Side-chain swaps in a minibinder against a flagellar system protein

The target is a flagellar system protein from Pseudomonadota.

Target sequence: MYTLNNELENLLTNVVNQAQQGGKVMLDSVPVDPNMLNQFQSTMPQVKEQMKAAGKDPVLLMPPQLRPLLARYARLFAPGLHVLSYNEVPDELELKIMGALM

Starting binder sequence: SYYYKELAKIVKEAKKAGPKRRKELKARLIRTAVKMANQAKSSAEADRINKFLNKLLRYFRKGSFSAEEMLRAIREFERANN

Co-folded model of the target and the binder:
Amino acid sequence: MYTLNNELENLLTNVVNQAQQGGKVMLDSVPVDPNMLNQFQSTMPQVKEQMKAAGKDPVLLMPPQLRPLLARYARLFAPGLHVLSYNEVPDELELKIMGALM
Amino acid sequence: SYYYKELAKIVKEAKKAGPKRRKELKARLIRTAVKMANQAKSSAEADRINKFLNKLLRYFRKGSFSAEEMLRAIREFERANN
């Protein structure tokens, strides 16, 4: 599986927190800047294919508050990339972290 | 280091926690170790941190929970990697 790069996670967390302070915004509708969208359009398919090439189910792991937003972009840019929060990891699963989404 | 202190804090809190709180603490444990692995300076270091996380998770499981083994593993890993 892949995780979020620490800087990316912090940036997205701040974006979501600021949007929620400004009003009641659905977590999957929080706007992100166009450079980040271009980055997801490029990087999400790459990490999906890297995991498939390694014989692994393609999974992106993140904090729960980011899951709705990133699930939307995964559906858009990398269909079949599964999005999972840390609290959804099965108890018996041994984790193999292959890298972090940039 | 901050990460080793946070991991130890999570384990000590889990020792006193019920099943619902332990699930939350497990998620925090995974997130903390992921942040450590993402700051690794090499793939070899990241792989060592990943193996360390899986060792901690084996002792976090219901029916095999051991705070003492987890705290020992944290201390040994910190010593070996610092």
């Amino acid at each position: 599986m892949y995780t979020l790069n620490n800087e990316l996670e912090n940036l997205l967390t701040n974006v979501v927190n600021q949007a929620q302070q400004g009003g009641k915004v659905m977590l999957d509708s929080v706007p992100v800047d166009p450079n980040m969208l271009n980055q997801f359009q490029s990087t999400m398919p790459q990490v999906k294919e890297q995991m498939k090439a390694a014989g692994k189910d393609p999974v992106l792991l993140m904090p729960p508050q980011l899951r709705p937003l990133l699930a939307r972009y995964a559906r858009l840019f990398a269909p079949g990339l599964h999005v999972l929060s840390y609290n959804e990891v099965p108890d018996e699963l041994e984790l193999k972290i292959m890298g972090a989404l940039m | 280091s901050y990460y080793y202190k946070e991991l130890a804090k999570i384990v000590k809190e889990a020792k006193k926690a019920g099943p619902k709180r332990r699930k939350e603490l497990k998620a925090r444990l995974i997130r903390t170790a992921v942040k450590m692995a993402n700051q690794a300076k090499s793939s070899a270091e990241a792989d060592r941190i990943n193996k360390f996380l899986n060792k901690l998770l084996r002792y976090f499981r219901k029916g095999s929970f051991s705070a003492e083994e987890m705290l020992r593993a944290i201390r040994e890993f910190e010593r070996a990697n610092n």

All structures and effects on binding described here are computed predictions, not laboratory measurements.

Candidate 1. For the K35→H variant, the model predicts better binding than for the starting design. In the binder's second helix, H35 keeps the lysine's packing and backbone hydrogen bond with target N6, and trades the salt bridge to target E9 for a hydrogen bond and close packing. Binder R31 also gains a hydrogen bond to target N10. The closer fit against E9 may outweigh small losses at target E92 and L95. H35 is carried forward.

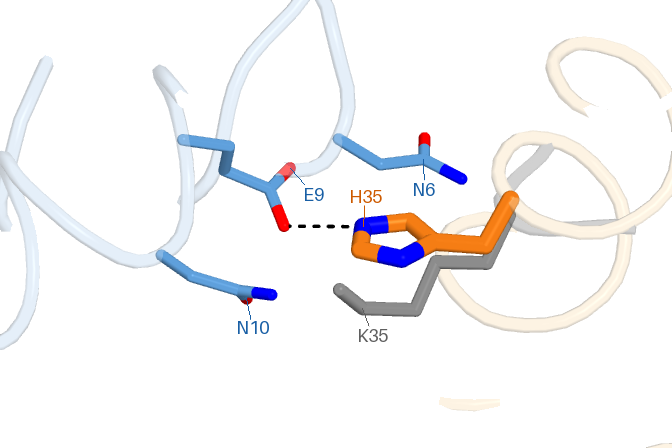
K35→H beside target N6, E9 and N10, with the old side chain in gray, the new one in orange and target residues in blue. Throughout, dashed lines are the polar contacts of just the one model drawn; only those that persist from model to model count as bonds in the text.

Candidate 2. With K26→M/V34→Y, the binder is predicted to rank far below the best design so far. Both swaps lie in the second helix. K26 forms a salt bridge with target D91 and a hydrogen bond to the backbone of target V89, whereas uncharged methionine only grazes D91. Tyrosine extends the valine's contact with target T3 to target L61 and I97, but the added packing evidently does not rescue the pair.

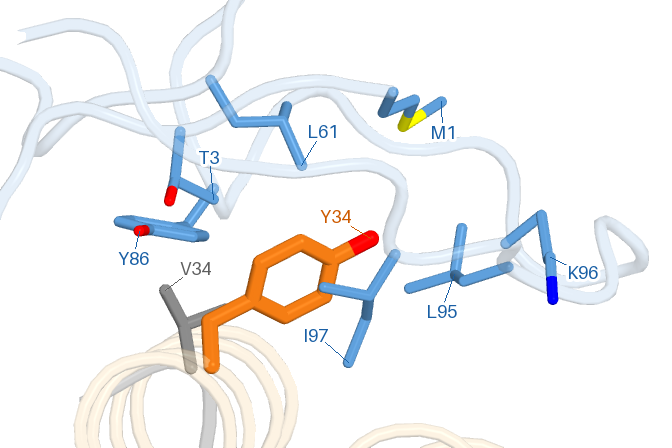
V34→Y among target residues including T3, L61 and I97.

Candidate 3. Predicted binding by the F52→L variant trails that of the best design so far. Position 52, in the third helix, has no lasting contact with the target as either residue. The smaller side chain may alter the binder's own packing, but the mixed gains and losses elsewhere in the interface do not explain the result.

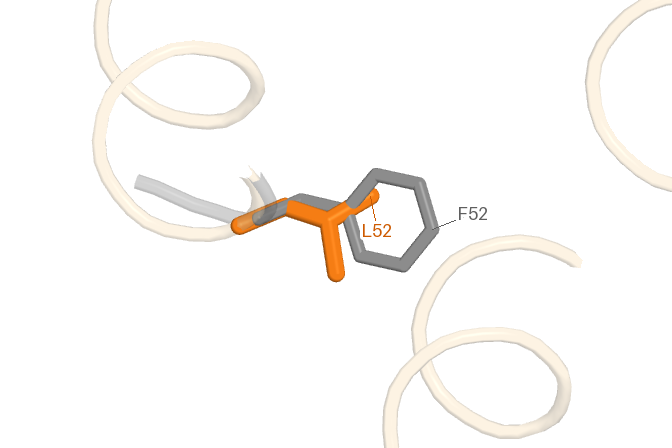
F52→L, with no target residue close enough to be drawn.

Candidate 4. With R31→M/V34→I/N54→S, the modelled association with the target seems to deteriorate sharply, and the binder can no longer be placed reliably. Methionine cannot reproduce the bonds from R31 to target E9 and N10. Isoleucine adds bulk beside target T3, and serine shortens the third-helix residue that bonds to the backbone of target L95. No swap can be blamed individually.

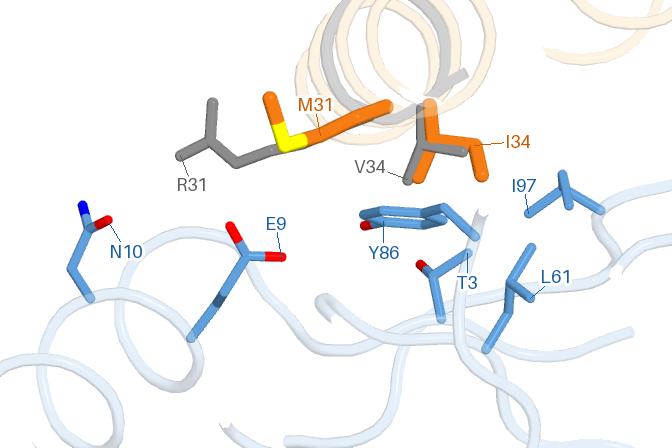
V34→I and R31→M near target T3, E9, N10 and Y86.

Candidate 5. Once H35→T/N38→I/R58→N is introduced, binding is expected to fall far below that of the best design so far. T35 loses hold of target N6 and E9. In the second helix, N38 hydrogen-bonds to target T3, N6 and the L4 backbone, while isoleucine merely rests against target T3 and G99. In the third, N58 gives up the salt bridge to target E94. Losing polar links on both helices plausibly accounts for the drop.

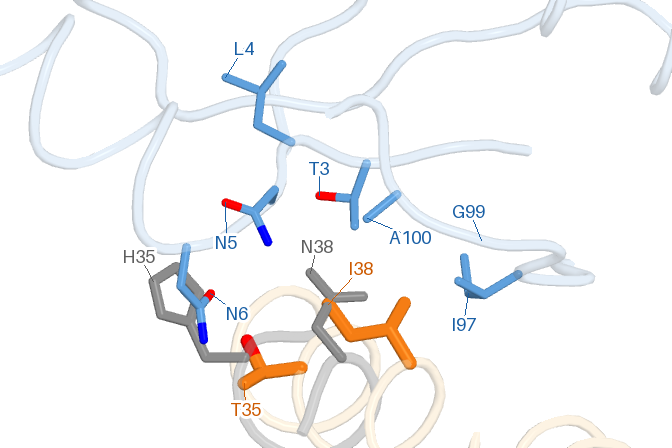
N38→I and H35→T near target T3, L4, N6 and G99.

Candidate 6. In mutant K26→Y/R61→P, predicted binding is greatly diminished. Tyrosine only skims target V89, P90 and D91, without the lysine's salt bridge or hydrogen bond. In the loop after the third helix, proline lies against target D91 but cannot donate the arginine's hydrogen bond to that backbone. The salt bridge from binder R58 to target E94 also disappears. Both swaps remove a positive charge facing an acidic loop, a likely cause of the decline.

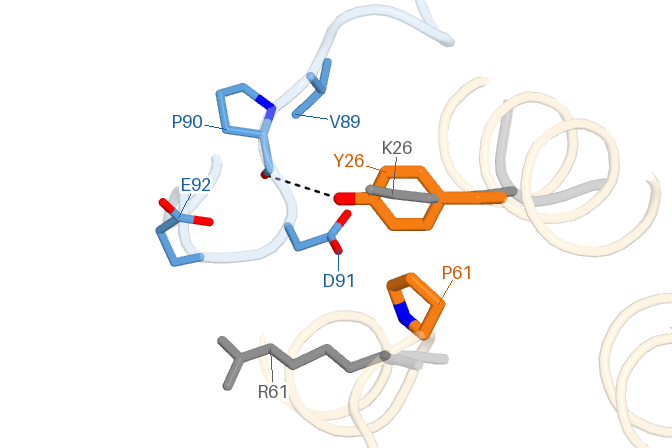
K26→Y and R61→P beside target V89, P90, D91 and E92.

Candidate 7. For the N38→S/K62→E variant, the interface is predicted to bind about as well as in the best design so far. Serine loses the asparagine's hydrogen bonds and touches target G99, while binder R31 picks up a bond to target N6. Loop position 62 only brushes target D91 with either charge. The N38 bonds therefore appear dispensable when the replacement is small and polar. Neither swap is retained.

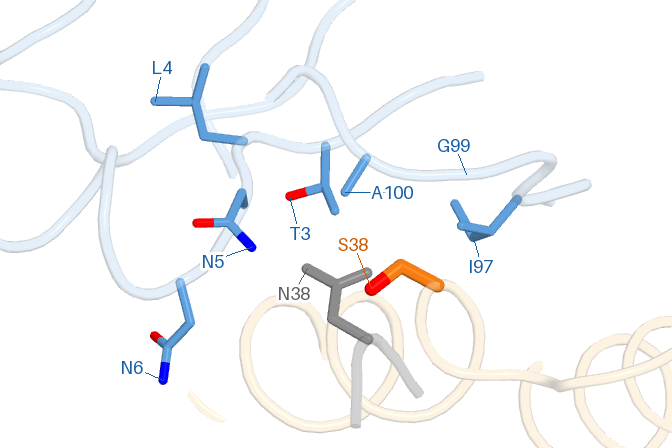
N38→S near target T3, L4, N6 and G99.

Candidate 8. With R31→F/L53→D, the binder is expected to rank far below the best design so far, and the model finds no dependable complex. Phenylalanine cannot make the arginine's polar bonds to target E9 and N10. L53, in the third helix, lightly touches target L95 and I97, so aspartate brings a charge into hydrophobic surroundings and may also unsettle the binder's fold. Either change could be responsible.

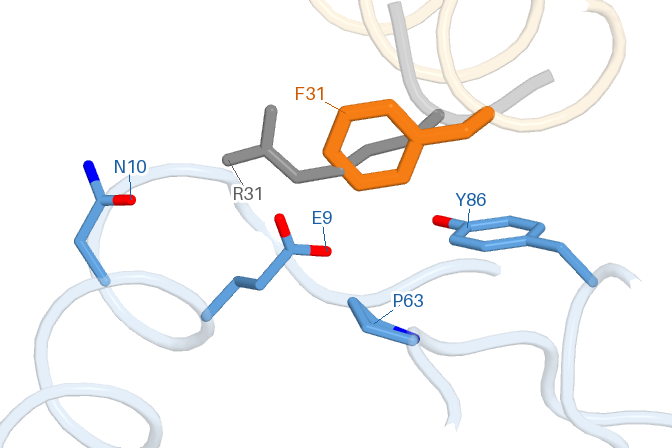
R31→F beside target E9, N10, P63 and Y86.

Candidate 9. Predicted binding by the K23→R/H35→R/N50→R variant surpasses that of the best design so far. R35 keeps the contacts with target N6, restores a salt bridge to target E9 and takes over from R31 in bonding to target N10. In the third helix, R50 still lies against target I97 but lacks the asparagine's backbone bonds. Second-helix position 23 remains out of steady contact. The long, charged reach of R35 is a plausible source of the gain, though it is not isolated. All three swaps are carried forward.

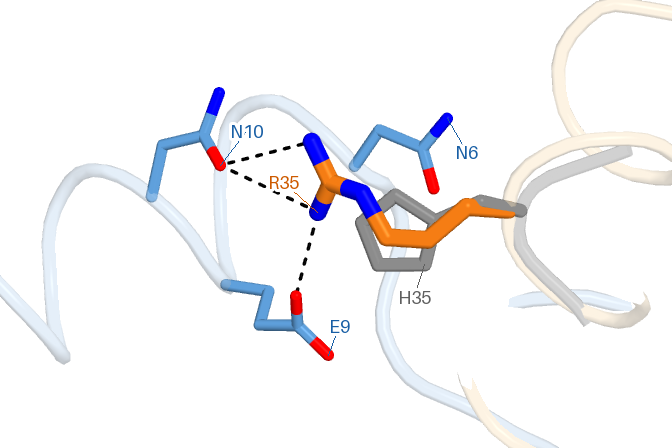
H35→R beside target N6, E9 and N10.

Candidate 10. With K26→I/R35→E, the computed association seems to deteriorate severely, leaving no trustworthy binding arrangement. Isoleucine cannot supply the lysine's bonds to target V89 and D91. Glutamate puts a negative charge where R35 pairs with target E9, and probably repels it. The second helix thus gives up a charge pair toward each end of its binding face.

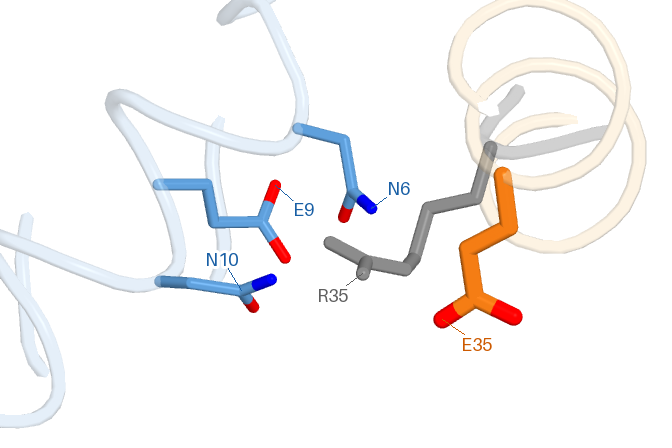
R35→E beside target N6, E9 and N10.

Candidate 11. Once R31→E/R50→E/N54→G is introduced, binding is expected to decrease steeply, and the binder's position becomes uncertain. E31 reverses the charge facing target E9, and E50 replaces the arginine lying against target I97. Glycine removes the side chain that meets target E94 and L95, and may loosen the third helix. Added negative charge probably suits this acidic surface poorly, but the effects cannot be separated.

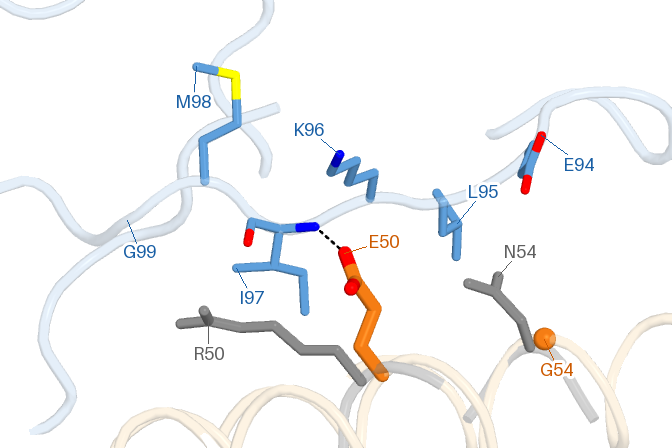
R50→E and N54→G near target E94, L95, K96 and I97.

Candidate 12. In mutant N38→M, predicted binding is greatly diminished, with no reliable placement on the target. The asparagine hydrogen-bonds to target N6 and the L4 backbone, which methionine cannot do in the same way. Since serine is tolerated without those bonds in candidate 7, their loss is unlikely to be the whole cause. Together with the isoleucine in candidate 5, this suggests that the site rejects bulky hydrophobic side chains.

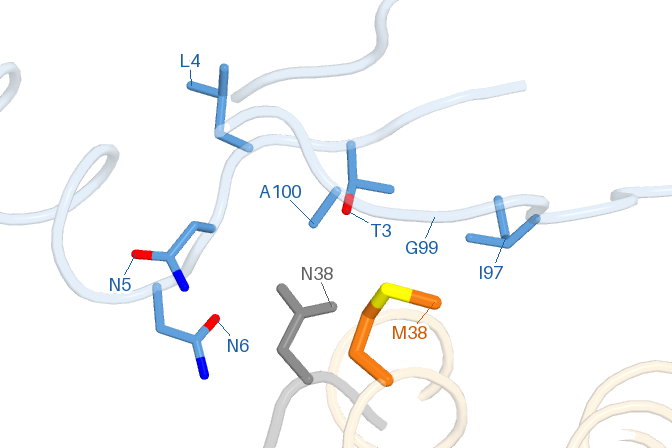
N38→M near target T3, L4, N6 and G99.

Candidate 13. For the R50→L/R61→S variant, the interface is predicted to bind worse than in the best design so far. Leucine preserves the contact with target I97. R61, however, lies along target D91 and E92 and bonds to their backbone, while the short serine scarcely reaches D91. Binder K26 also loses its bond to target V89. The contacts point to position 61 as the likelier cause.

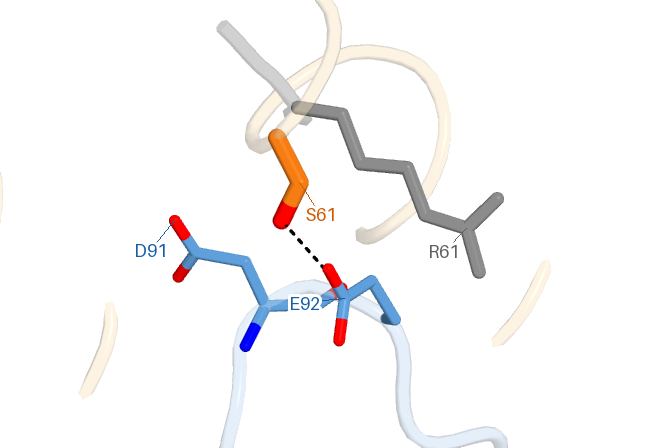
R61→S beside target D91 and E92.

Candidate 14. With A33→I/E68→D, the binder is predicted to rank alongside the best design so far. Position 33 in the second helix and position 68 in the fourth make no persistent target contact before or after, consistent with the unchanged outcome. Neither swap is kept.

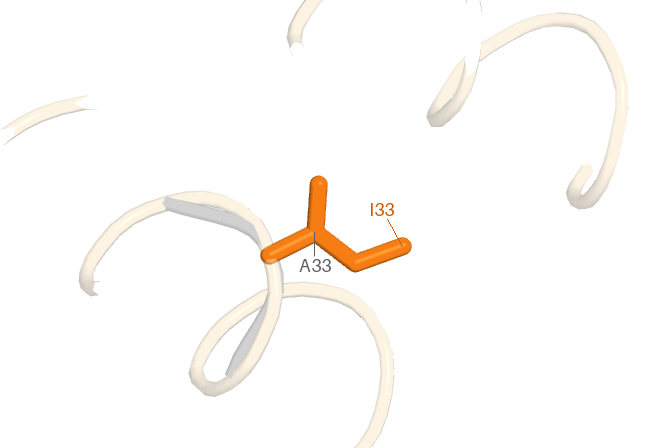
A33→I, with no target residue near enough to be shown.

Candidate 15. Predicted binding by the K26→R/R31→G variant surpasses that of the best design so far. R26 keeps the links to target V89 and D91 and adds a hydrogen bond to the backbone of target P90. Glycine gives up the salt bridge to target E9 and most of the contact with target Y86. Binder R23 now engages, bonding to the backbone of target N87 and V89 and pairing with D91. Arginine's several donor groups suit these exposed carbonyls, and glycine may let the helix settle differently, but neither swap is tested alone. Both are carried forward.

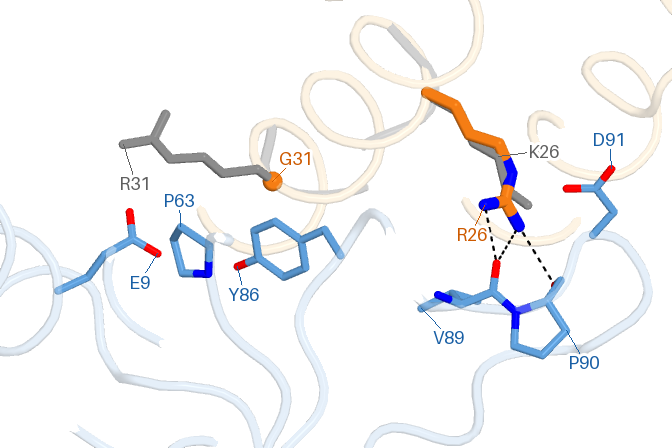
K26→R and R31→G near target E9, Y86, V89, P90 and D91.

Candidate 16. With V34→F/R35→K, the predicted association seems to deteriorate markedly. Phenylalanine reaches beyond target T3 to target L61, Y86, L95 and I97, while binder I30 loses contact with target V89. Lysine holds target N6 and E9 but drops the bond to target N10. As with tyrosine in candidate 2, a large ring at position 34 touches more of the target yet accompanies a poorer outcome, perhaps because it wedges the surfaces apart.

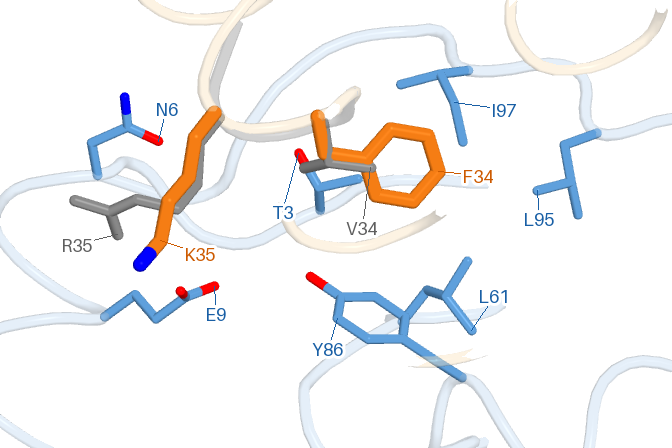
V34→F and R35→K among target T3, N6, E9, L61, Y86, L95 and I97.

Candidate 17. Once G31→Y/R58→K is introduced, binding is expected to decrease relative to the best design so far. Tyrosine fills the space beside target E9, P63 and Y86 and hydrogen-bonds to E9. K58 keeps its positive charge but no longer holds the salt bridge to target E94. That loss may outweigh the new contacts, or the ring may itself be too large for the site.

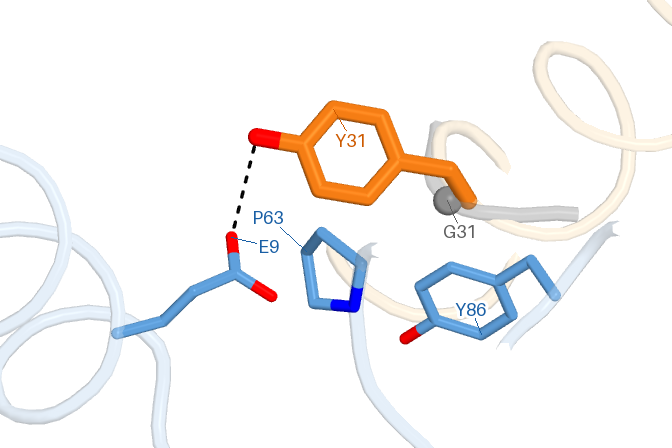
G31→Y beside target E9, P63 and Y86.

Candidate 18. In mutant R26→I, predicted binding is greatly diminished, and no credible complex emerges. Isoleucine can neither pair with target D91 nor donate hydrogen bonds to the backbone of target V89 and P90. This lone swap supports the inference from candidates 2, 6 and 10 that position 26 needs a long, positively charged side chain.

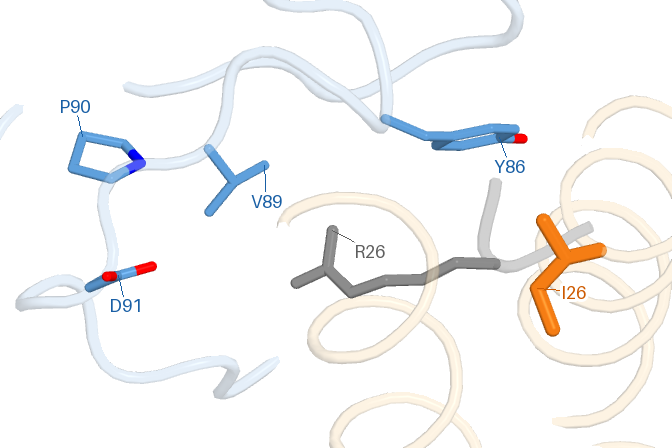
R26→I beside target Y86, V89, P90 and D91.

Candidate 19. For the R35→K/N54→R/R58→W variant, the interface is predicted to bind worse than in the best design so far. K35 again lacks the bond to target N10. R54 keeps the asparagine's contacts with target E94 and L95 and adds a salt bridge to E94, while W58 loses its own bridge and disengages. The relocated charge pair apparently does not cover the losses. The milder drop than in candidate 16, which shares R35→K, hints that F34 contributes to that earlier result.

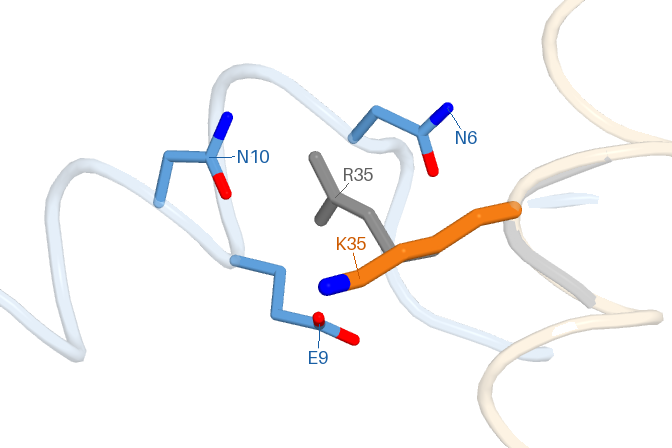
R35→K beside target N6, E9 and N10.

The best design overall is candidate 15, which differs from the start by K23→R/K26→R/R31→G/K35→R/N50→R. Its interface is modelled with confidence, and it is predicted to bind far better than the starting design.

Final binder sequence: SYYYKELAKIVKEAKKAGPKRRRELRARLIGTAVRMANQAKSSAEADRIRKFLNKLLRYFRKGSFSAEEMLRAIREFERANN

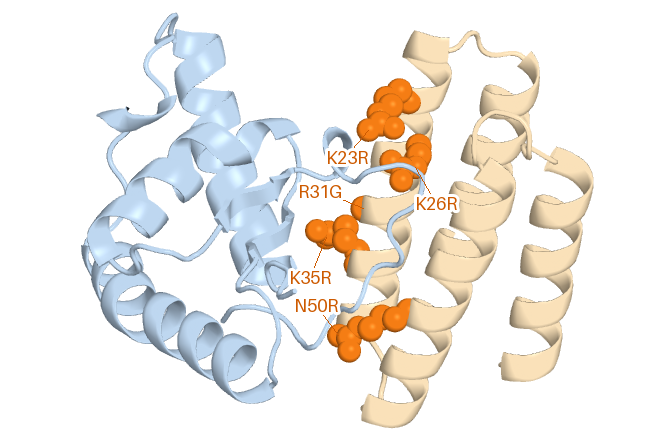
The whole final complex, with the target in pale blue, the binder in pale orange and side chains that differ from the start as orange spheres.

Against this target, the predictions favor long, positively charged side chains that meet both acidic residues and exposed backbone. The clearest need is at binder position 26, where arginine or lysine pairs with target D91 and bonds to the adjoining loop, joined in the final design by R23. Arginine also appears preferred at 35, facing target N6, E9 and N10, at 58, facing target E94, and at 61, facing target D91 and E92, although that evidence comes from combined swaps.

Between these charged sites, the favored surface is compact. Binder A27, I30 and L57 cover target Y86, V89 and L95, V34 meets target T3, and R50 lies against target I97. Position 38 suits a small polar residue such as asparagine or serine, and N54 bonds to the backbone of target L95. Position 31 needs no side chain once R23 and R26 are in place.

The predictions argue against uncharged residues at 26, bulky hydrophobic residues at 38 and, less directly, anything larger than valine at 34 or acidic residues at 31, 35, 50 and 53. F52 is best left in place despite making no steady target contact, and a swap that touches more of the target does not necessarily improve predicted binding.